Designing a minibinder for the molybdopterin synthase catalytic subunit

The target is a bacterial molybdopterin synthase catalytic subunit.

Target sequence: MEWVATSRGSYHVDLTHDAIDLGALAAAVTDPSCGAIVLFVGTTREHNEGRRVVHLEYEAYEEMALSEMAKIAQAALERWTIHRIAIAHRLGTVPLGEASVVIAVSAPHRADGFSGARFAIDELKRTVPIWKKEIFEGGEVWIGLQGASPGSS

Starting binder: NVYEIAFKVLKENRDLWSKMSSDQKEEFWKLVQEAEKSGAKNEEEIKKILDEFFKKVYEEIQKKQ

Predicted complex (target, then binder):
Amino acid sequence: MEWVATSRGSYHVDLTHDAIDLGALAAAVTDPSCGAIVLFVGTTREHNEGRRVVHLEYEAYEEMALSEMAKIAQAALERWTIHRIAIAHRLGTVPLGEASVVIAVSAPHRADGFSGARFAIDELKRTVPIWKKEIFEGGEVWIGLQGASPGSS
Amino acid sequence: NVYEIAFKVLKENRDLWSKMSSDQKEEFWKLVQEAEKSGAKNEEEIKKILDEFFKKVYEEIQKKQ
């Protein structure tokens, strides 16, 4: 696991085709100086427009997605007192209920941990070039940006 | 699909993208999403719309510098 050091803390960003290991991320941000670890785990809800989602598929413009994720992590480290922040997004086939994205933040105090995690997921969904397909029973496909869903307008 | 077209246009505009605000990046993706929902446009029309977006953003950034 590769960490980038800054004057404010360190970050890790990753795009992976493997299942995201929550325990490994929590362990990797752990430090005796930190009183809080905050995890955000993005899972996909079953969407019900009369059909069940079978699975999701994620694709990214990987070089740009990693660059944008790094910018988000750096911005979080600049704005709050954070020891470590990790952002991992899964690509390829993601089974329903499994994590598509995990953000792990360690901080001396919980307020900064929560603020950093919330900022990171909100910015990721607004800016990062990752798109998804939702595959329904019966073979119908819906396509949107990673934060969108077919039922929202 | 429209997202694949969007990625190609983004590749052509990497340097500009790096200078854009989060709000400008979000606006781009909203435009892509609207194009996907319409379903009526072909690849050339979608590319023109997205190229015009980057042209407008370029002018906005030049004016603010």

All structures and binding outcomes here are computed predictions, and none has been measured.

Step 1. In the starting binder, the first template, Phe7 rests against target Ala60, Tyr61, Pro129 and Trp131, and Lys11 against target Tyr61. Does F7L/K11L hurt binding? Prediction: Yes, binding suffers greatly. No reliable bound arrangement emerges, so contacts cannot show which mutation is responsible. The template stays.

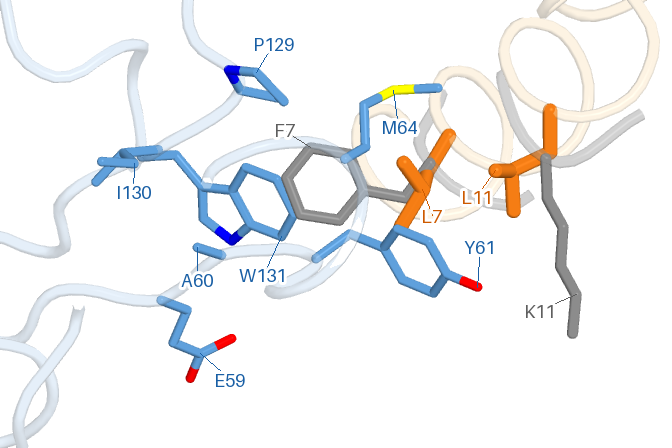
F7L/K11L near target Tyr61, Pro129 and Trp131, with old side chains gray, new ones orange and target residues blue. These views use one predicted model apiece and draw its polar contacts as dashes; the text counts only contacts that most of the models share.

Step 2. Binder Phe7 covers that same patch, while Asp51 in helix 3 has no stable target contact. What is the verdict on F7P/D51R? Prediction: Favorable, with stronger binding. Pro7 touches only target Tyr61, Arg51 finds no partner, and binder Arg14 leaves target Met64. These contacts do not explain the gain. Both mutations enter the template.

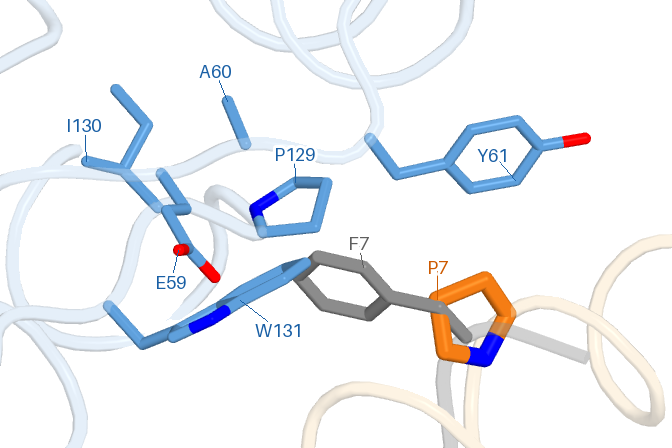
F7P near target Ala60, Tyr61, Pro129 and Trp131.

Step 3. Binder Tyr3 lies against target Trp131, Ile143, Gly144 and Leu145, hydrogen-bonding to the Leu145 backbone, and binder Ser18 grazes target Lys71. Is Y3F/S18D positive, negative or null for affinity? Prediction: Positive, most likely. Phe3 keeps the packing without the hydrogen bond, and binder Gln33 now bonds to that backbone. Asp18 forms a salt bridge with target Lys71, perhaps outweighing repulsion from target Glu68. Either mutation could account for the gain, and both are carried forward.

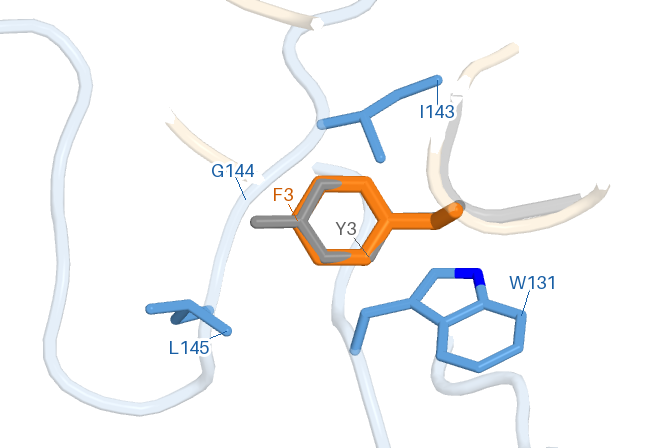
Y3F beside target Trp131, Ile143, Gly144 and Leu145.

Step 4. In binder helix 2, Trp29 hydrogen-bonds to the backbone of target Thr127 and presses against Thr127, Pro129 and Leu145. Binder Glu36 brushes target Ile143. Would you expect W29F/E36Q to destabilize the complex? Prediction: Yes, probably severely. Phe29 keeps those neighbors and adds target Arg126 and Val128, but lacks the ring NH needed for the bond. Gln36 has no lasting contact, and binder Phe3 loses target Leu145. These losses may loosen the patch, and the template is unchanged.

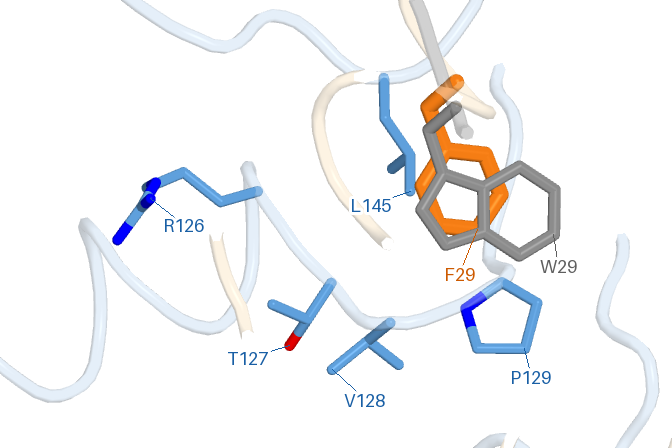
W29F among target Arg126, Thr127, Val128, Pro129 and Leu145.

Step 5. Binder Trp29 and Gln33 bond to the target backbone at Thr127 and Leu145, respectively. If W29F/Q33N is introduced, does binding go down? Prediction: Yes, it drops sharply. Phe29 still packs, but the shorter Asn33 only skims target Gly144, Leu145 and Ala148. Losing both backbone bonds is a plausible cause. Neither mutation is kept.

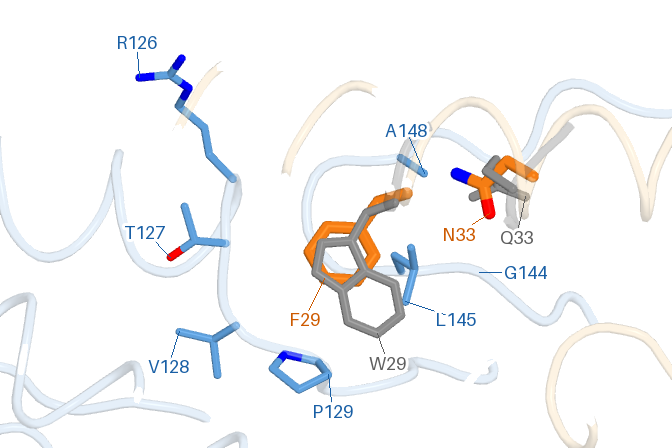
W29F/Q33N near target Thr127, Pro129, Leu145 and Ala148.

Step 6. Binder Glu4 sits near the like-charged target Glu59, and binder Gln33 holds target Leu145. Does E4K/Q33N strengthen the binder's grip? Prediction: No, binding stays roughly where it was. Lys4 forms a salt bridge with Glu59, while Asn33 trades the backbone bond for contact with target Gly144. The effects may cancel, or both may be small. The template stays.

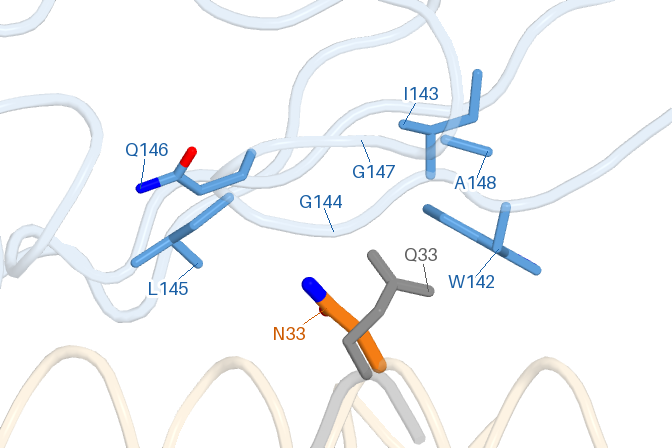
Q33N near target Gly144, Leu145 and Ala148.

Step 7. Binder Glu27 has no regular target partner, whereas Trp29 bonds to target Thr127. Does E27A/W29F hurt binding? Prediction: Yes, binding suffers. Ala27 is also unengaged, and Phe29 meets target Thr127, Val128, Pro129 and Leu145 without the bond. Binder Leu10 also loses target Tyr61. The pair seems to offer too little in return and is dropped.

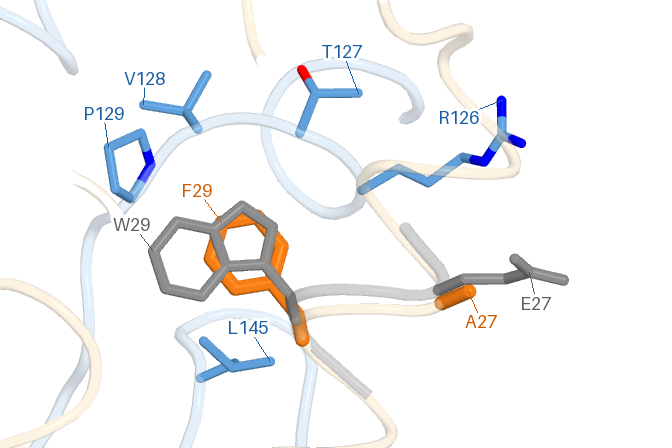
E27A/W29F with target Thr127, Val128, Pro129 and Leu145.

Step 8. Binder Gln62 in helix 3 makes no sustained contact, while Trp29 occupies the target patch around Thr127. What is the verdict on W29F/Q62K? Prediction: Unfavorable, with much weaker binding. Phe29 packs as in step 7, and Lys62 adds no contact, so the missing hydrogen bond probably goes uncompensated. The template stands.

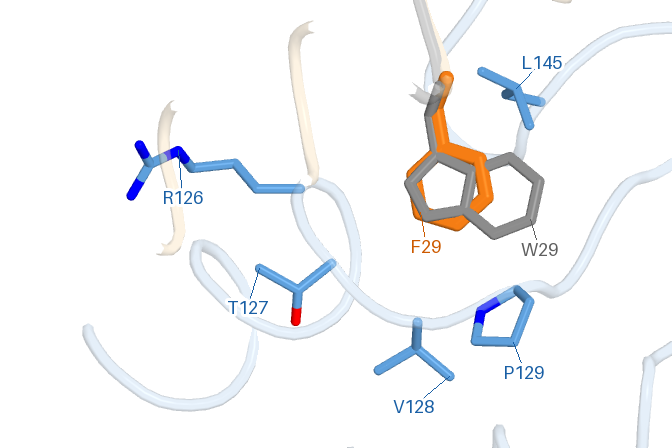
W29F beside target Thr127, Val128, Pro129 and Leu145.

Step 9. Binder Phe3 spans target Trp131, Ile143, Gly144 and Leu145, and binder Glu36 just reaches Ile143. Is F3I/E36M positive, negative or null for affinity? Prediction: Negative, most likely. Ile3 only grazes Ile143. Met36 packs against Trp131 and Ile143, and binder Trp29 and Val32 also reach Trp131, but this apparently cannot replace the broad ring at position 3. The pair is discarded.

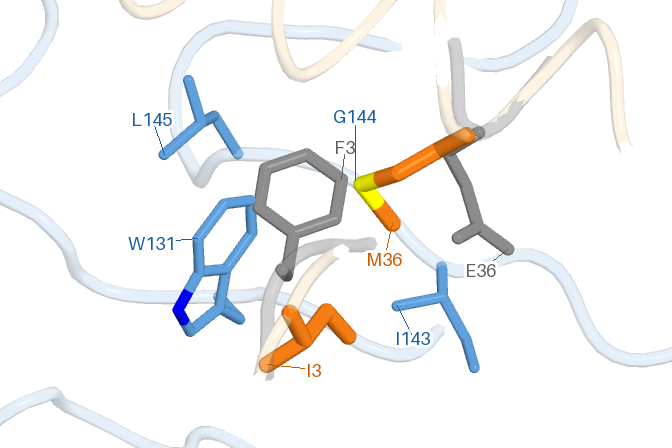
F3I/E36M near target Trp131, Ile143, Gly144 and Leu145.

Step 10. Binder Phe3 fills that same site, while Arg14, further along helix 1, forms a salt bridge with target Glu63, lies against Met64 and hydrogen-bonds to Ser67. With F3M/R14T, does binding go down? Prediction: Yes, it drops steeply. Met3 retains only target Trp131, and the short, uncharged Thr14 holds none of arginine's partners. Both losses may contribute, and the template stays.

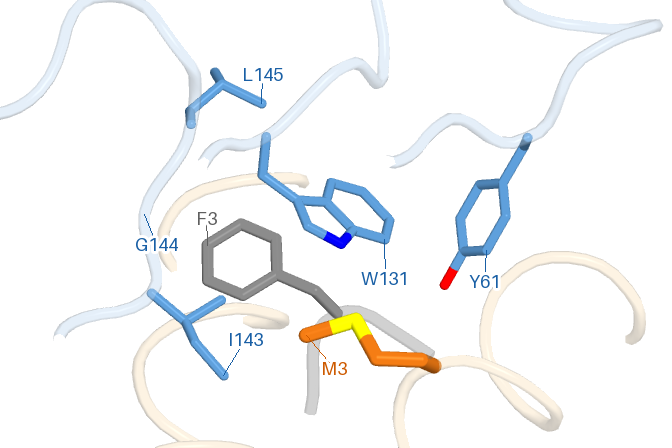
F3M near target Tyr61, Trp131, Ile143 and Leu145.

Step 11. Binder Phe3 and Trp29 both touch target Leu145, and Trp29 bonds to target Thr127. Would you expect F3Y/W29F to destabilize the complex? Prediction: Yes, probably by a wide margin. Tyr3 loses Leu145. Phe29 extends to target Arg126, Val128 and Trp131 without the bond, and binder Trp17 loses its hydrogen bond to target Glu68. The wider packing seems insufficient to offset this, and neither mutation is retained.

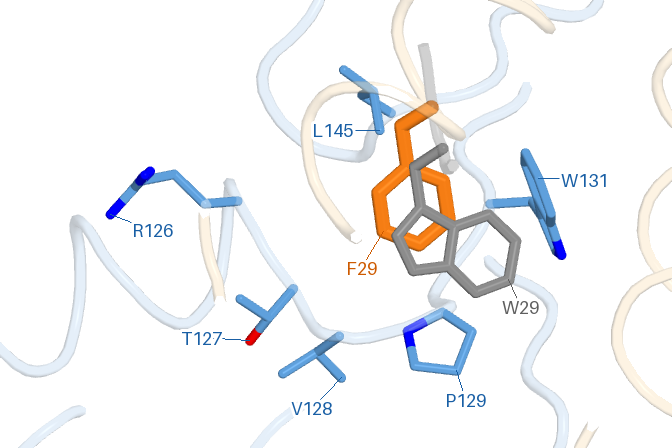
W29F among target Arg126, Thr127, Pro129, Trp131 and Leu145.

Step 12. Binder Arg14 engages target Glu63, Met64 and Ser67, and binder Glu36 skims target Ile143. Does R14V/E36K strengthen the binder's hold? Prediction: No, binding gets far weaker. Val14 merely brushes Met64, and Lys36 remains marginal. As in step 10, removing arginine's reach and charge is a likely cost, though it is never changed alone. The template stays.

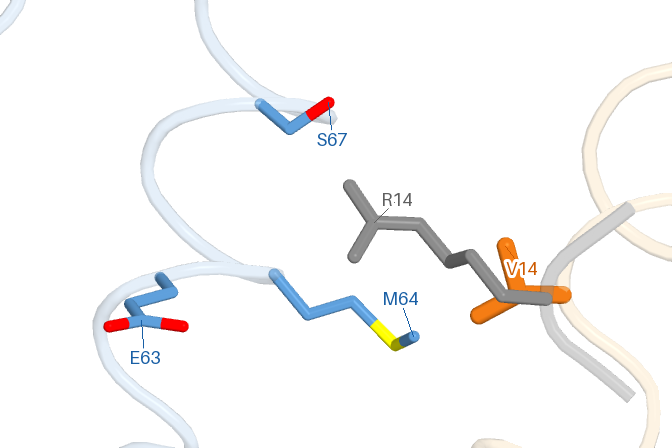
R14V beside target Glu63, Met64 and Ser67.

Step 13. Binder Glu26 forms a salt bridge with target Arg126, and binder Gln33 bonds to the backbone of target Leu145. Does E26Q/Q33V hurt binding? Prediction: Yes, binding suffers. Gln26 replaces the bridge with a hydrogen bond, and Val33 touches Leu145 without bonding. Since step 6 tolerates losing the Gln33 bond, the lost charge may matter more, but the effects are not separated. Both mutations are dropped.

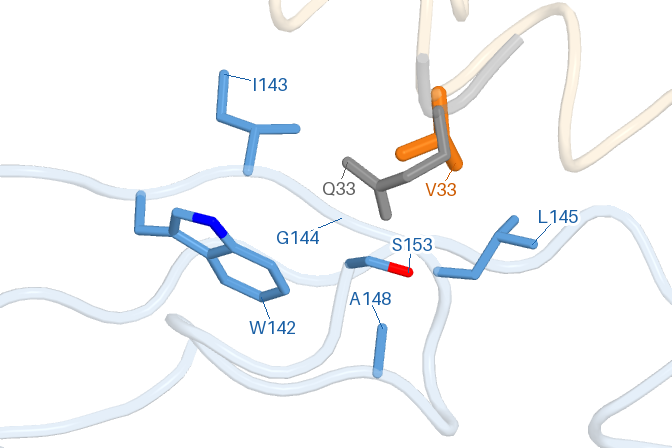
Q33V near target Gly144, Leu145 and Ala148.

Step 14. Binder Phe3 covers the target patch around Trp131. Binder Lys25 pairs with target Glu68, touches Thr127 and sits near the like-charged Lys71. What is the verdict on F3L/K25R? Prediction: Unfavorable, with far weaker binding. The modelled complex is too uncertain to reveal new contacts. A cost from losing the ring would fit steps 9 and 10, but the bulkier Arg25 could also contribute. The template stands.

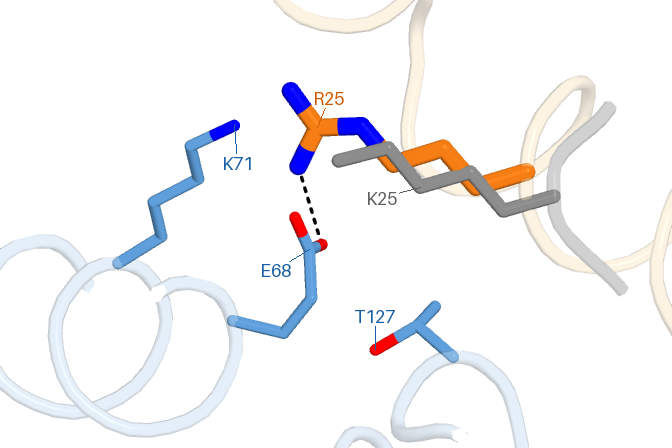
K25R near target Glu68, Lys71 and Thr127.

Step 15. Binder Ala6 in helix 1 has no consistent target contact, while Trp29 bonds to target Thr127 and packs against Pro129 and Leu145. Is A6M/W29F positive, negative or null for affinity? Prediction: Positive, most likely. Met6 reaches target Trp131, and Phe29 loses the bond but contacts target Arg126, Thr127, Val128, Pro129 and Leu145. Because every earlier W29F pairing fares worse, methionine's added hydrophobic packing is the likelier source of the gain, although A6M is not tried alone. Both mutations enter the template.

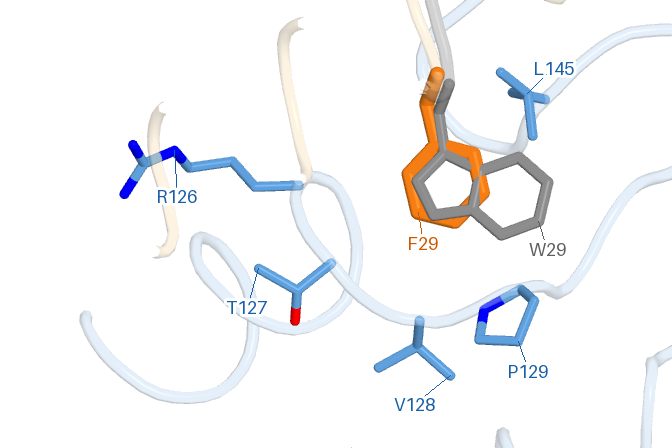
W29F with target Arg126, Thr127, Val128, Pro129 and Leu145.

Step 16. Neither binder Ala40, in a loop, nor Gln62 holds on to the target. With A40L/Q62K, does binding go down? Prediction: No, it holds about steady. Leu40 and Lys62 are equally unengaged, which probably explains the result, although binder Lys37 loses its packing against target Ser153. The template is unchanged.

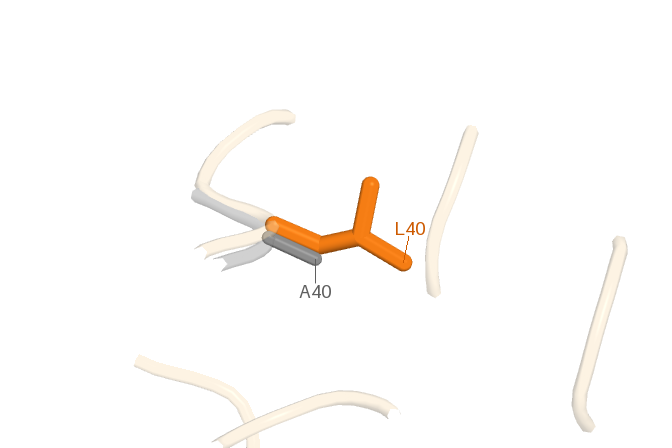
A40L, with no target residue close enough to be drawn.

The best design carries Y3F/A6M/F7P/S18D/W29F/D51R, from steps 2, 3 and 15. Its interface is confidently modelled, and it is predicted to bind far better than the starting binder.

Final binder: NVFEIMPKVLKENRDLWDKMSSDQKEEFFKLVQEAEKSGAKNEEEIKKILREFFKKVYEEIQKKQ

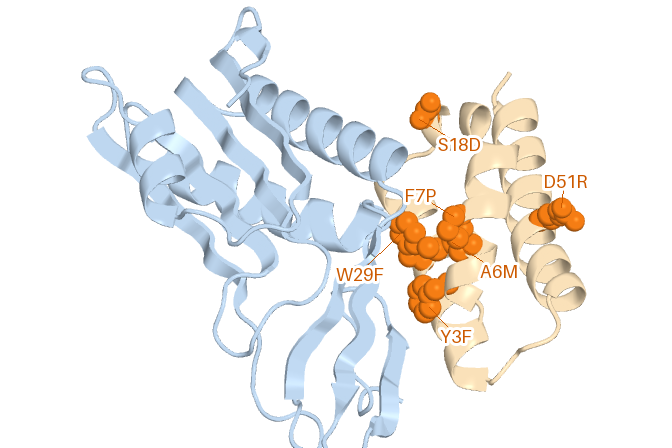
The final complex, with the target pale blue, the binder pale orange and side chains that differ from the start as orange spheres.

The predictions favor a binder with a hydrophobic cluster beside a set of polar partners. The cluster uses an aromatic Phe3 against target Trp131 and Ile143 to Leu145, a long nonpolar Met6 against target Trp131, Pro7 and Leu10 against target Tyr61, and an aromatic residue at position 29 over target Thr127 and Pro129.

The favored charges complement the target's: positive binder Arg14 and Lys25 face target Glu63 and Glu68, acidic binder Asp18 faces target Lys71, and binder Asp23 and Glu26 face target Arg126. Binder Trp17, Ser22, Gln33 and Lys37 add hydrogen bonds to target Glu68, Glu123 and the backbones of Leu145 and Ser152, respectively. Several of these positions are never varied, so their roles rest on modelled contacts alone.

With the caution that all mutations come in pairs, the predictions disfavor nonaromatic residues at binder position 3, short uncharged residues at 14, removing the Glu26 charge together with the Gln33 bond, and Phe29 without Met6.